A histidine sat on one of the strands of Immunity protein 53 from Bradyrhizobium, near a patch of small alanine and glycine residues bordered by polar loops. This was the target surface for a 63-residue minibinder, which met it with two helices.

Target sequence: MGYADADPPYKLQDVGDVLERLERWYAAQCNGDWEHTYGITIETLDNPGWNFKVELRDTYLSGRTFEEVAEPQSSDHRKFFHCRVKDDVFAGACPPDRLGEVISIFLRGAETRSAEQIEKLAR

Starting binder: NDSDEQMDKFMIDVYKYFIRYLERELRESGGEGAEELQESLDYWREQFKNFLRKRKRRRAAAQ

Predicted complex (target, then binder):
Amino acid sequence: MGYADADPPYKLQDVGDVLERLERWYAAQCNGDWEHTYGITIETLDNPGWNFKVELRDTYLSGRTFEEVAEPQSSDHRKFFHCRVKDDVFAGACPPDRLGEVISIFLRGAETRSAEQIEKLAR
Amino acid sequence: NDSDEQMDKFMIDVYKYFIRYLERELRESGGEGAEELQESLDYWREQFKNFLRKRKRRRAAAQ
Repeated sequence: MGYADADPPYKLQDVGDVLERLERWYAAQCNGDWEHTYGITIETLDNPGWNFKVELRDTYLSGRTFEEVAEPQSSDHRKFFHCRVKDDVFAGACPPDRLGEVISIFLRGAETRSAEQIEKLAR
Repeated sequence: NDSDEQMDKFMIDVYKYFIRYLERELRESGGEGAEELQESLDYWREQFKNFLRKRKRRRAAAQ
């Protein structure tokens, strides 16, 4: 009911929400040290598409298990979608119109925590 | 730099994964849909070659 009321393709709201959440996550990692060594990278690909990278070393996400997302694609051979965490790096690659989805996948993992893990970070 | 290296290694793995997936699908197709799978495979092999060519040029220019 609620979500079905929204005009289906409202990409501007999705992008705005995702961007604001990414900004908050990044700001929360900035402690005078992490942001001078690590960070976030967004690049275009000429496939075409996007690369998205977050370095996780020295964050609460370091060492956490992430189930790799790799979509088989239809006969449209320009469609790839892949998200992975390896060596404390979240990386995603996607078509031109799915960057927000890659970032959302990262954020859902970063924001979905047990109460115990949230309590540990607050200490 | 190290950031470019991390992204390059990820993309190499993405290309390899997708090419291997298409190769497996083609072997298992039994003929049906094989032409479309071959076209996709040829496309992604060319994209991978182009990526590696550009990576080589970038690394040479940075040296």

Every structure and binding outcome here came from computation, with nothing measured at the bench. Each round made one or more substitutions in the reference, meaning the best binder so far, and compared the result with it.

## Round 1: V14->W

V14, on the binder's first helix, rested against target H82. The predicted affinity conferred by V14->W trailed that of the reference by a wide margin. The variant could not be placed on the target with confidence, perhaps because tryptophan's double ring needed much more room than valine.

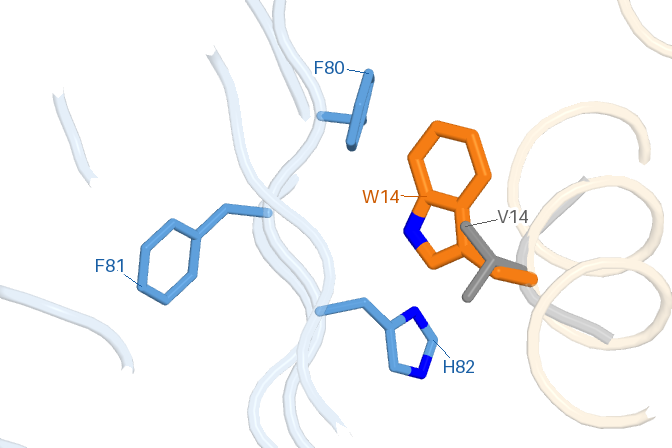
V14->W overlaid on the reference pose near target F80, F81 and H82, with the old side chain gray, the new one orange and target residues blue. Throughout, dashed lines are the polar contacts of just the one model drawn; the text goes by what most predictions agree on, which may be fewer bonds.

## Round 2: F10->Y

Binder F10 lay across target H82, R84, A91, G92 and A93. Carrying F10->Y, the binder formed a modelled interaction that roughly matched that of the reference, and F10 stayed. Tyrosine kept the packing and added hydrogen bonds to target H82 and the backbone of H82 and A93, while binder Y17 lost touch with H82. The cost of stripping water from the hydroxyl may have offset the new bonds.

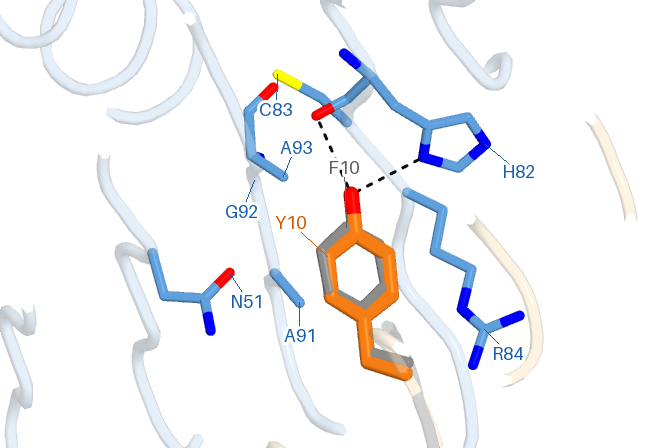
F10->Y among target H82, R84, A91, G92 and A93.

## Round 3: K54->R

On the binder's second helix, K54 formed a salt bridge with target D46. By this prediction, K54->R made binding little different, so lysine remained. Arginine formed the same bridge, suggesting that either positive side chain could serve.

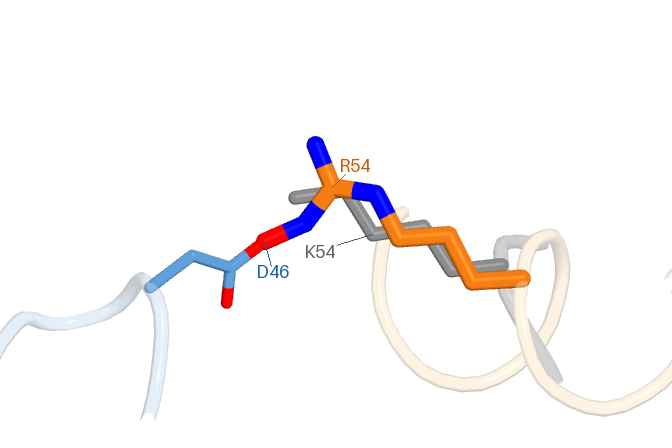
K54->R beside target D46.

## Round 4: M7->D

Binder M7 leaned on target N51 and K53. What M7->D did to predicted binding was weaken it greatly. No reliable arrangement of the complex emerged. A short, charged aspartate was probably a poor stand-in for methionine's flexible, nonpolar reach across the strand.

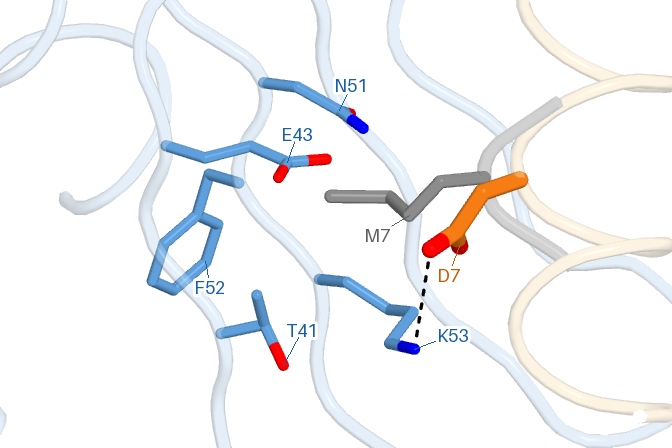
M7->D near target E43, N51 and K53.

## Round 5: Y21->R

The ring of binder Y21 sat against target P72. The computed affinity with Y21->R fell far below that of the reference, and the binder's position became uncertain. Aromatic rings pair well with proline, and a flexible, charged arginine may have been unable to supply that fit.

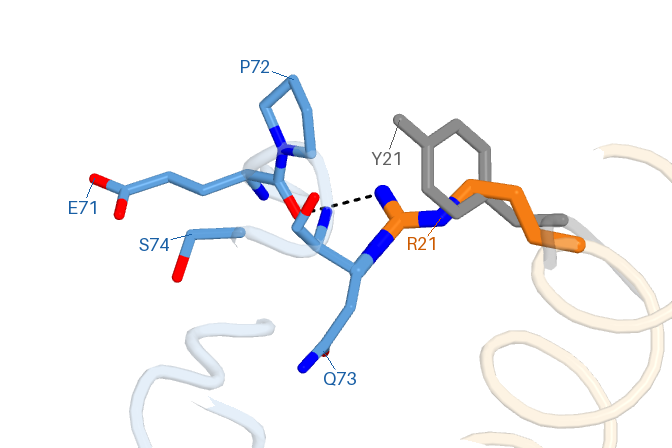
Y21->R alongside target E71, P72, Q73 and S74.

## Round 6: Y17->D

Binder Y17 covered target A70 and H82. Carrying Y17->D, the binder was predicted to interact far more weakly than the reference. There was no trustworthy complex to inspect, but trading a broad ring for a small carboxylate likely removed useful packing.

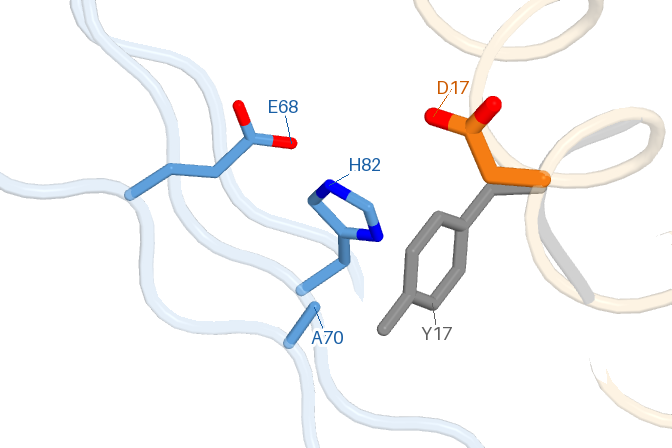
Y17->D superimposed on the reference pose, with target E68, A70 and H82.

## Round 7: V14->F/Y15->F/K54->M

In the reference, V14 touched target H82, Y15 hydrogen-bonded to target N47, and K54 paired with target D46. On this prediction, V14->F/Y15->F/K54->M made binding much weaker, with no dependable placement of the binder. Added bulk, a missing hydroxyl and a lost charge could each have contributed, though crowding at position 14 would fit round 1 as well.

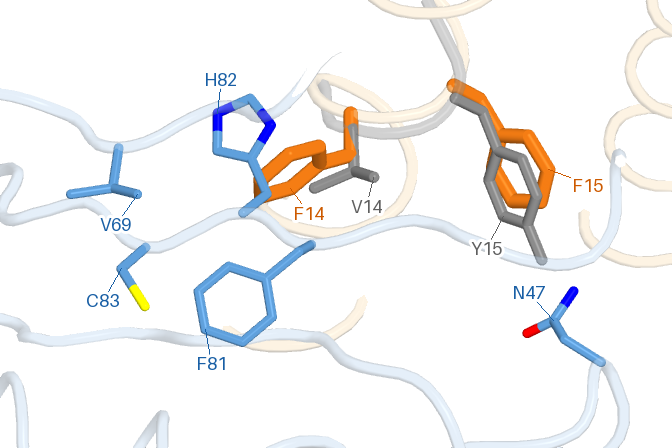
V14->F and Y15->F laid onto the reference pose near target N47, F81 and H82.

## Round 8: M7->K

Lysine replaced binder M7, the methionine lying over target N51 and K53. The modelled effect of M7->K was to weaken binding. Lysine gained a salt bridge with target E43 but gave up the K53 contact, and binder M11 came away from target N51. The charge pair apparently did not repay the lost packing.

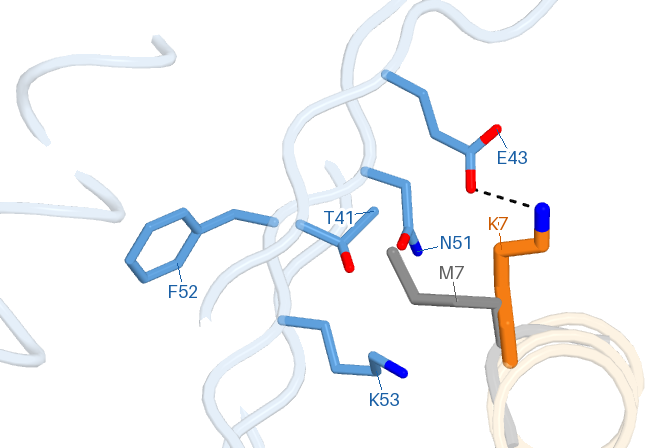
M7->K with target E43, N51 and K53.

## Round 9: M7->N

Asparagine offered a short, neutral alternative to binder M7 against target N51 and K53. The expected affinity conferred by M7->N trailed that of the reference, which was still the starting design. Asparagine hydrogen-bonded to target E43 in place of methionine's contacts, and binder M11 again lost target N51. Taken together, the substitutions at position 7 suggested a need for nonpolar packing.

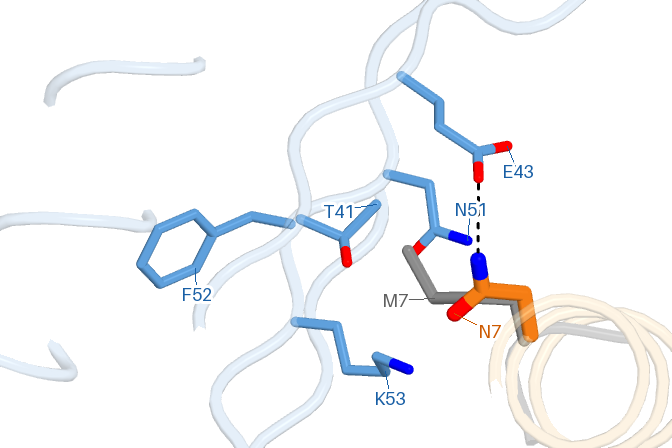
M7->N next to target E43, N51 and K53.

## Round 10: Q6->I

Binder Q6 rested on V89, a nonpolar residue in a target strand. Carrying Q6->I, the binder formed a far stronger predicted interaction and became the new reference. Isoleucine touched both V89 and D87 of the target, while binder S3 gained packing against target K53 and E55 and a hydrogen bond to E55. A branched hydrocarbon probably suited the valine better than a polar amide did, and may have helped seat this end of the helix.

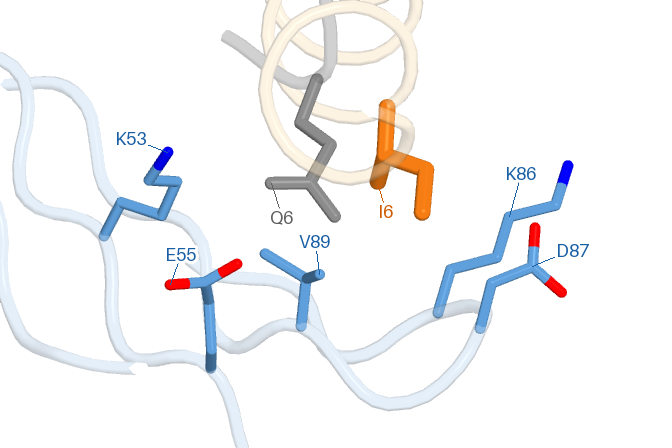
Q6->I near target K53, E55, D87 and V89.

## Round 11: F10->W/L22->A/Y43->F

In the new reference, F10 occupied the patch beside target H82, L22 touched target H77, and Y43 hydrogen-bonded to the backbone of target N47. According to the prediction, F10->W/L22->A/Y43->F made binding far weaker. The complex was too uncertain to read. An oversized ring, a shortened side chain and a deleted hydroxyl were all plausible causes that this round could not separate.

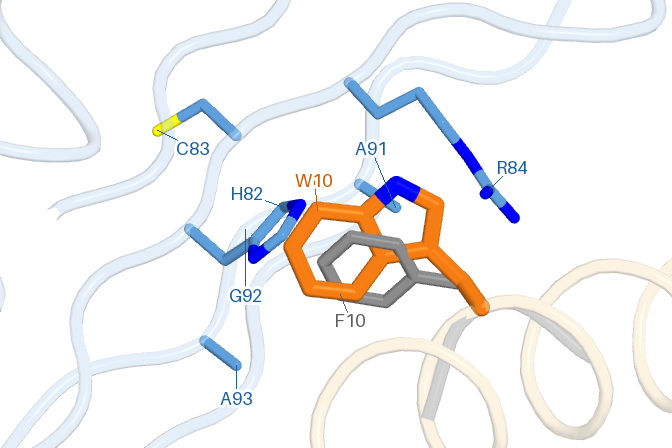
F10->W overlaid on the reference pose among target H82, R84, A91, G92 and A93.

## Round 12: L22->F

Binder L22 met the target at H77, in a loop. What L22->F did to computed binding was weaken it sharply. Phenylalanine lay against target Q73 instead, while binder F18 lost target H77 and binder V14 lost target F80. The larger ring may have disturbed the fit between helix and loop.

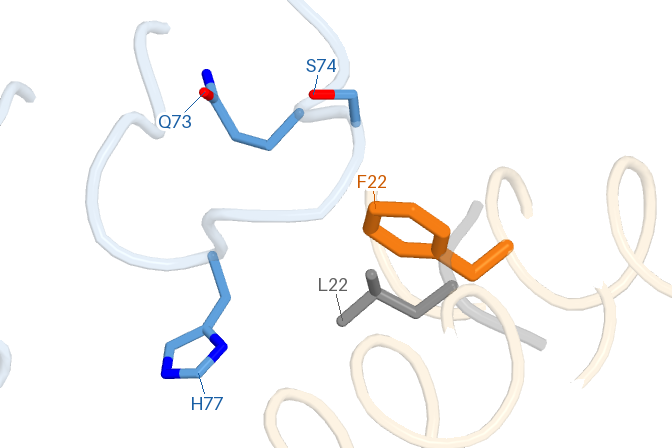
L22->F beside target Q73, S74 and H77.

## Round 13: E39->D

E39, on the binder's second helix, only grazed target R78. The predicted affinity conferred by E39->D about equalled that of the reference, and the substitution was not kept. The shorter aspartate made no lasting contact with the target, but there had probably been little to lose.

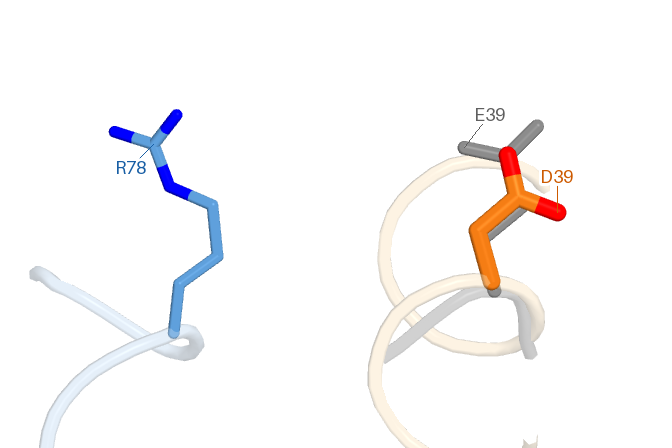
E39->D with target R78.

## Round 14: F10->I

The ring of binder F10 spanned target H82, R84 and A91 through A93. With F10->I, the binder formed a much weaker modelled interaction than the reference. Isoleucine reached target R84, K86 and A91 but left H82, G92 and A93 behind. Being nonpolar seemed insufficient here without the breadth of a flat ring.

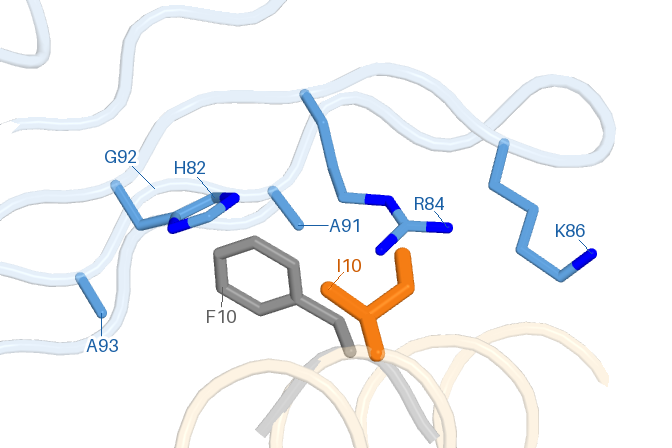
F10->I among target H82, R84, K86 and A91 through A93.

## Round 15: F18->K

In the reference, binder F18 lay along target loop residues H77, R78 and K79. On this prediction, F18->K made binding stronger, and it joined Q6->I in the reference.

Lysine hydrogen-bonded to the backbone of target S74, D76 and K79. Binder L22 and S40 also picked up contacts with target S75, although binder V14 and Y17 lost some packing. Loops often expose backbone carbonyl oxygens, and lysine's positive tip likely satisfied them in a way that a phenyl ring could not.

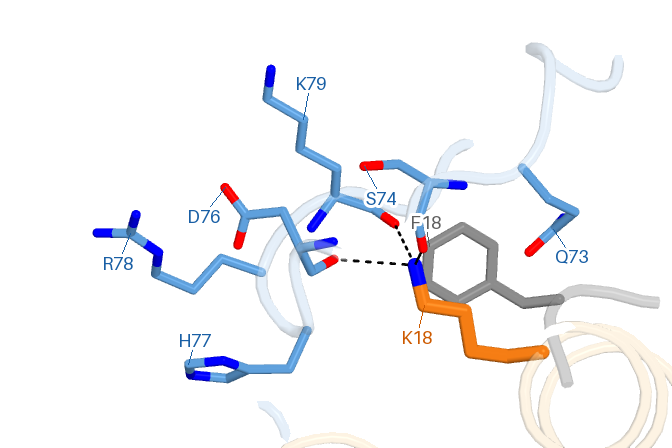
F18->K at the target loop containing S74, D76, H77, R78 and K79.

## Round 16: F10->V

Valine took the place of binder F10 over target H82, R84 and A91 through A93. The predicted effect of F10->V was to weaken binding greatly. Like isoleucine, valine touched target R84, K86 and A91 while missing H82, G92 and A93. This supported the idea that branched aliphatic side chains could not cover the patch.

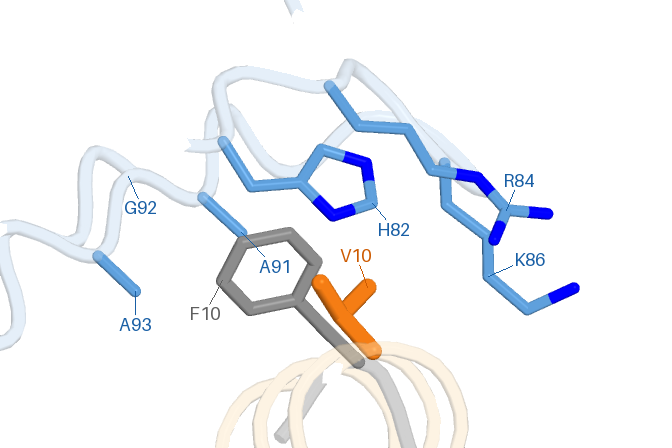
F10->V near target H82, R84, K86 and A91 through A93.

## Round 17: Q47->S

Binder Q47 pressed against target D46 and hydrogen-bonded to its backbone. The computed affinity with Q47->S was about level with that of the reference, which stayed unchanged. Serine lost those contacts and merely brushed target N47. Glutamine's hydrogen bond may have been worth little more than one to water.

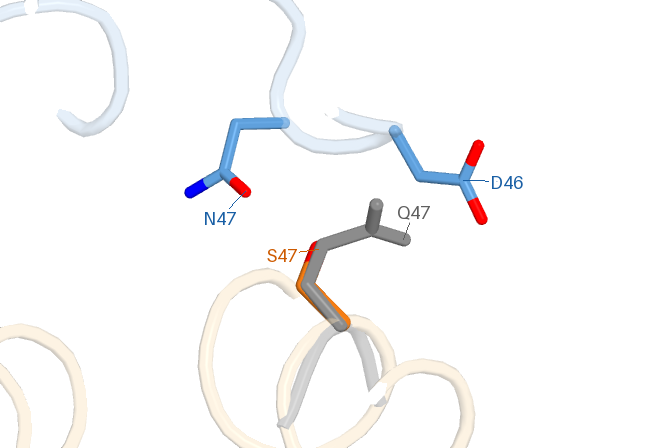
Q47->S beside target D46 and N47.

## Round 18: I6->V/Q47->S/N50->R

Binder I6 sat against target D87 and V89, binder Q47 engaged target D46, and binder N50 had no consistent partner on the target. Carrying I6->V/Q47->S/N50->R, the binder formed a stronger predicted interaction than the reference and replaced it.

Valine preserved isoleucine's contacts, serine again just skimmed target N47, and arginine added a salt bridge to target D46. That bridge was a plausible source of the gain, since Q47->S alone had changed little, but neither N50->R nor I6->V was tested separately.

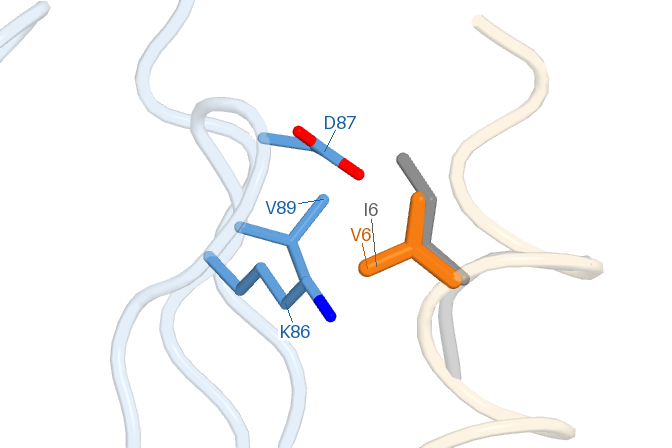
I6->V with target K86, D87 and V89.

## What the predictions favored

The design from round 18 was the best overall, with far stronger predicted binding than the start. Its net substitutions were Q6->V/F18->K/Q47->S/N50->R.

Final binder: NDSDEVMDKFMIDVYKYKIRYLERELRESGGEGAEELQESLDYWRESFKRFLRKRKRRRAAAQ

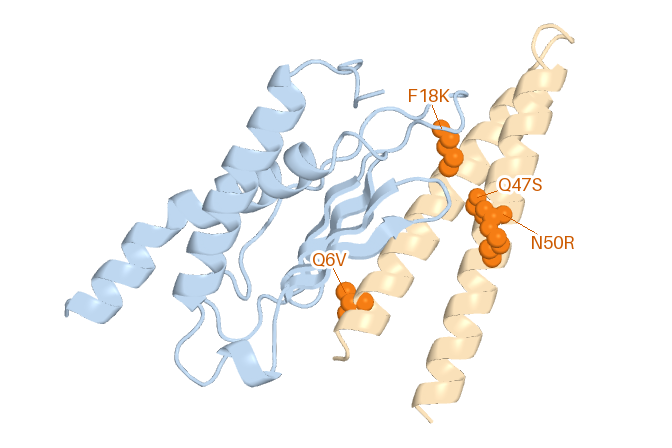
The whole final complex, with the target pale blue, the binder pale orange and side chains that differ from the start as orange spheres.

Against the target's strands, the predictions favored a largely nonpolar face on the binder's first helix. That meant isoleucine or valine at position 6 against target V89, methionine at 7 over target N51 and K53, and phenylalanine or tyrosine at 10 across target H82 and the alanine and glycine patch. A compact V14 and an aromatic Y17 completed the binder's cover of that histidine.

At the target's loops, the favored contacts were more polar. Binder K18 bonded to the backbone of target S74, D76 and K79, with binder Y21 and L22 packing nearby. Positive side chains at binder positions 50 and 54 paired with target D46, and either lysine or arginine served at 54. Binder M11 and W44 also supplied packing, though neither was varied, while positions 39 and 47 tolerated shorter side chains.

The binder substitutions to avoid, on these predictions, were polar or charged residues at 7, branched aliphatic ones at 10, bulky rings at 14 or 22, and charged replacements for the tyrosines at 17 and 21.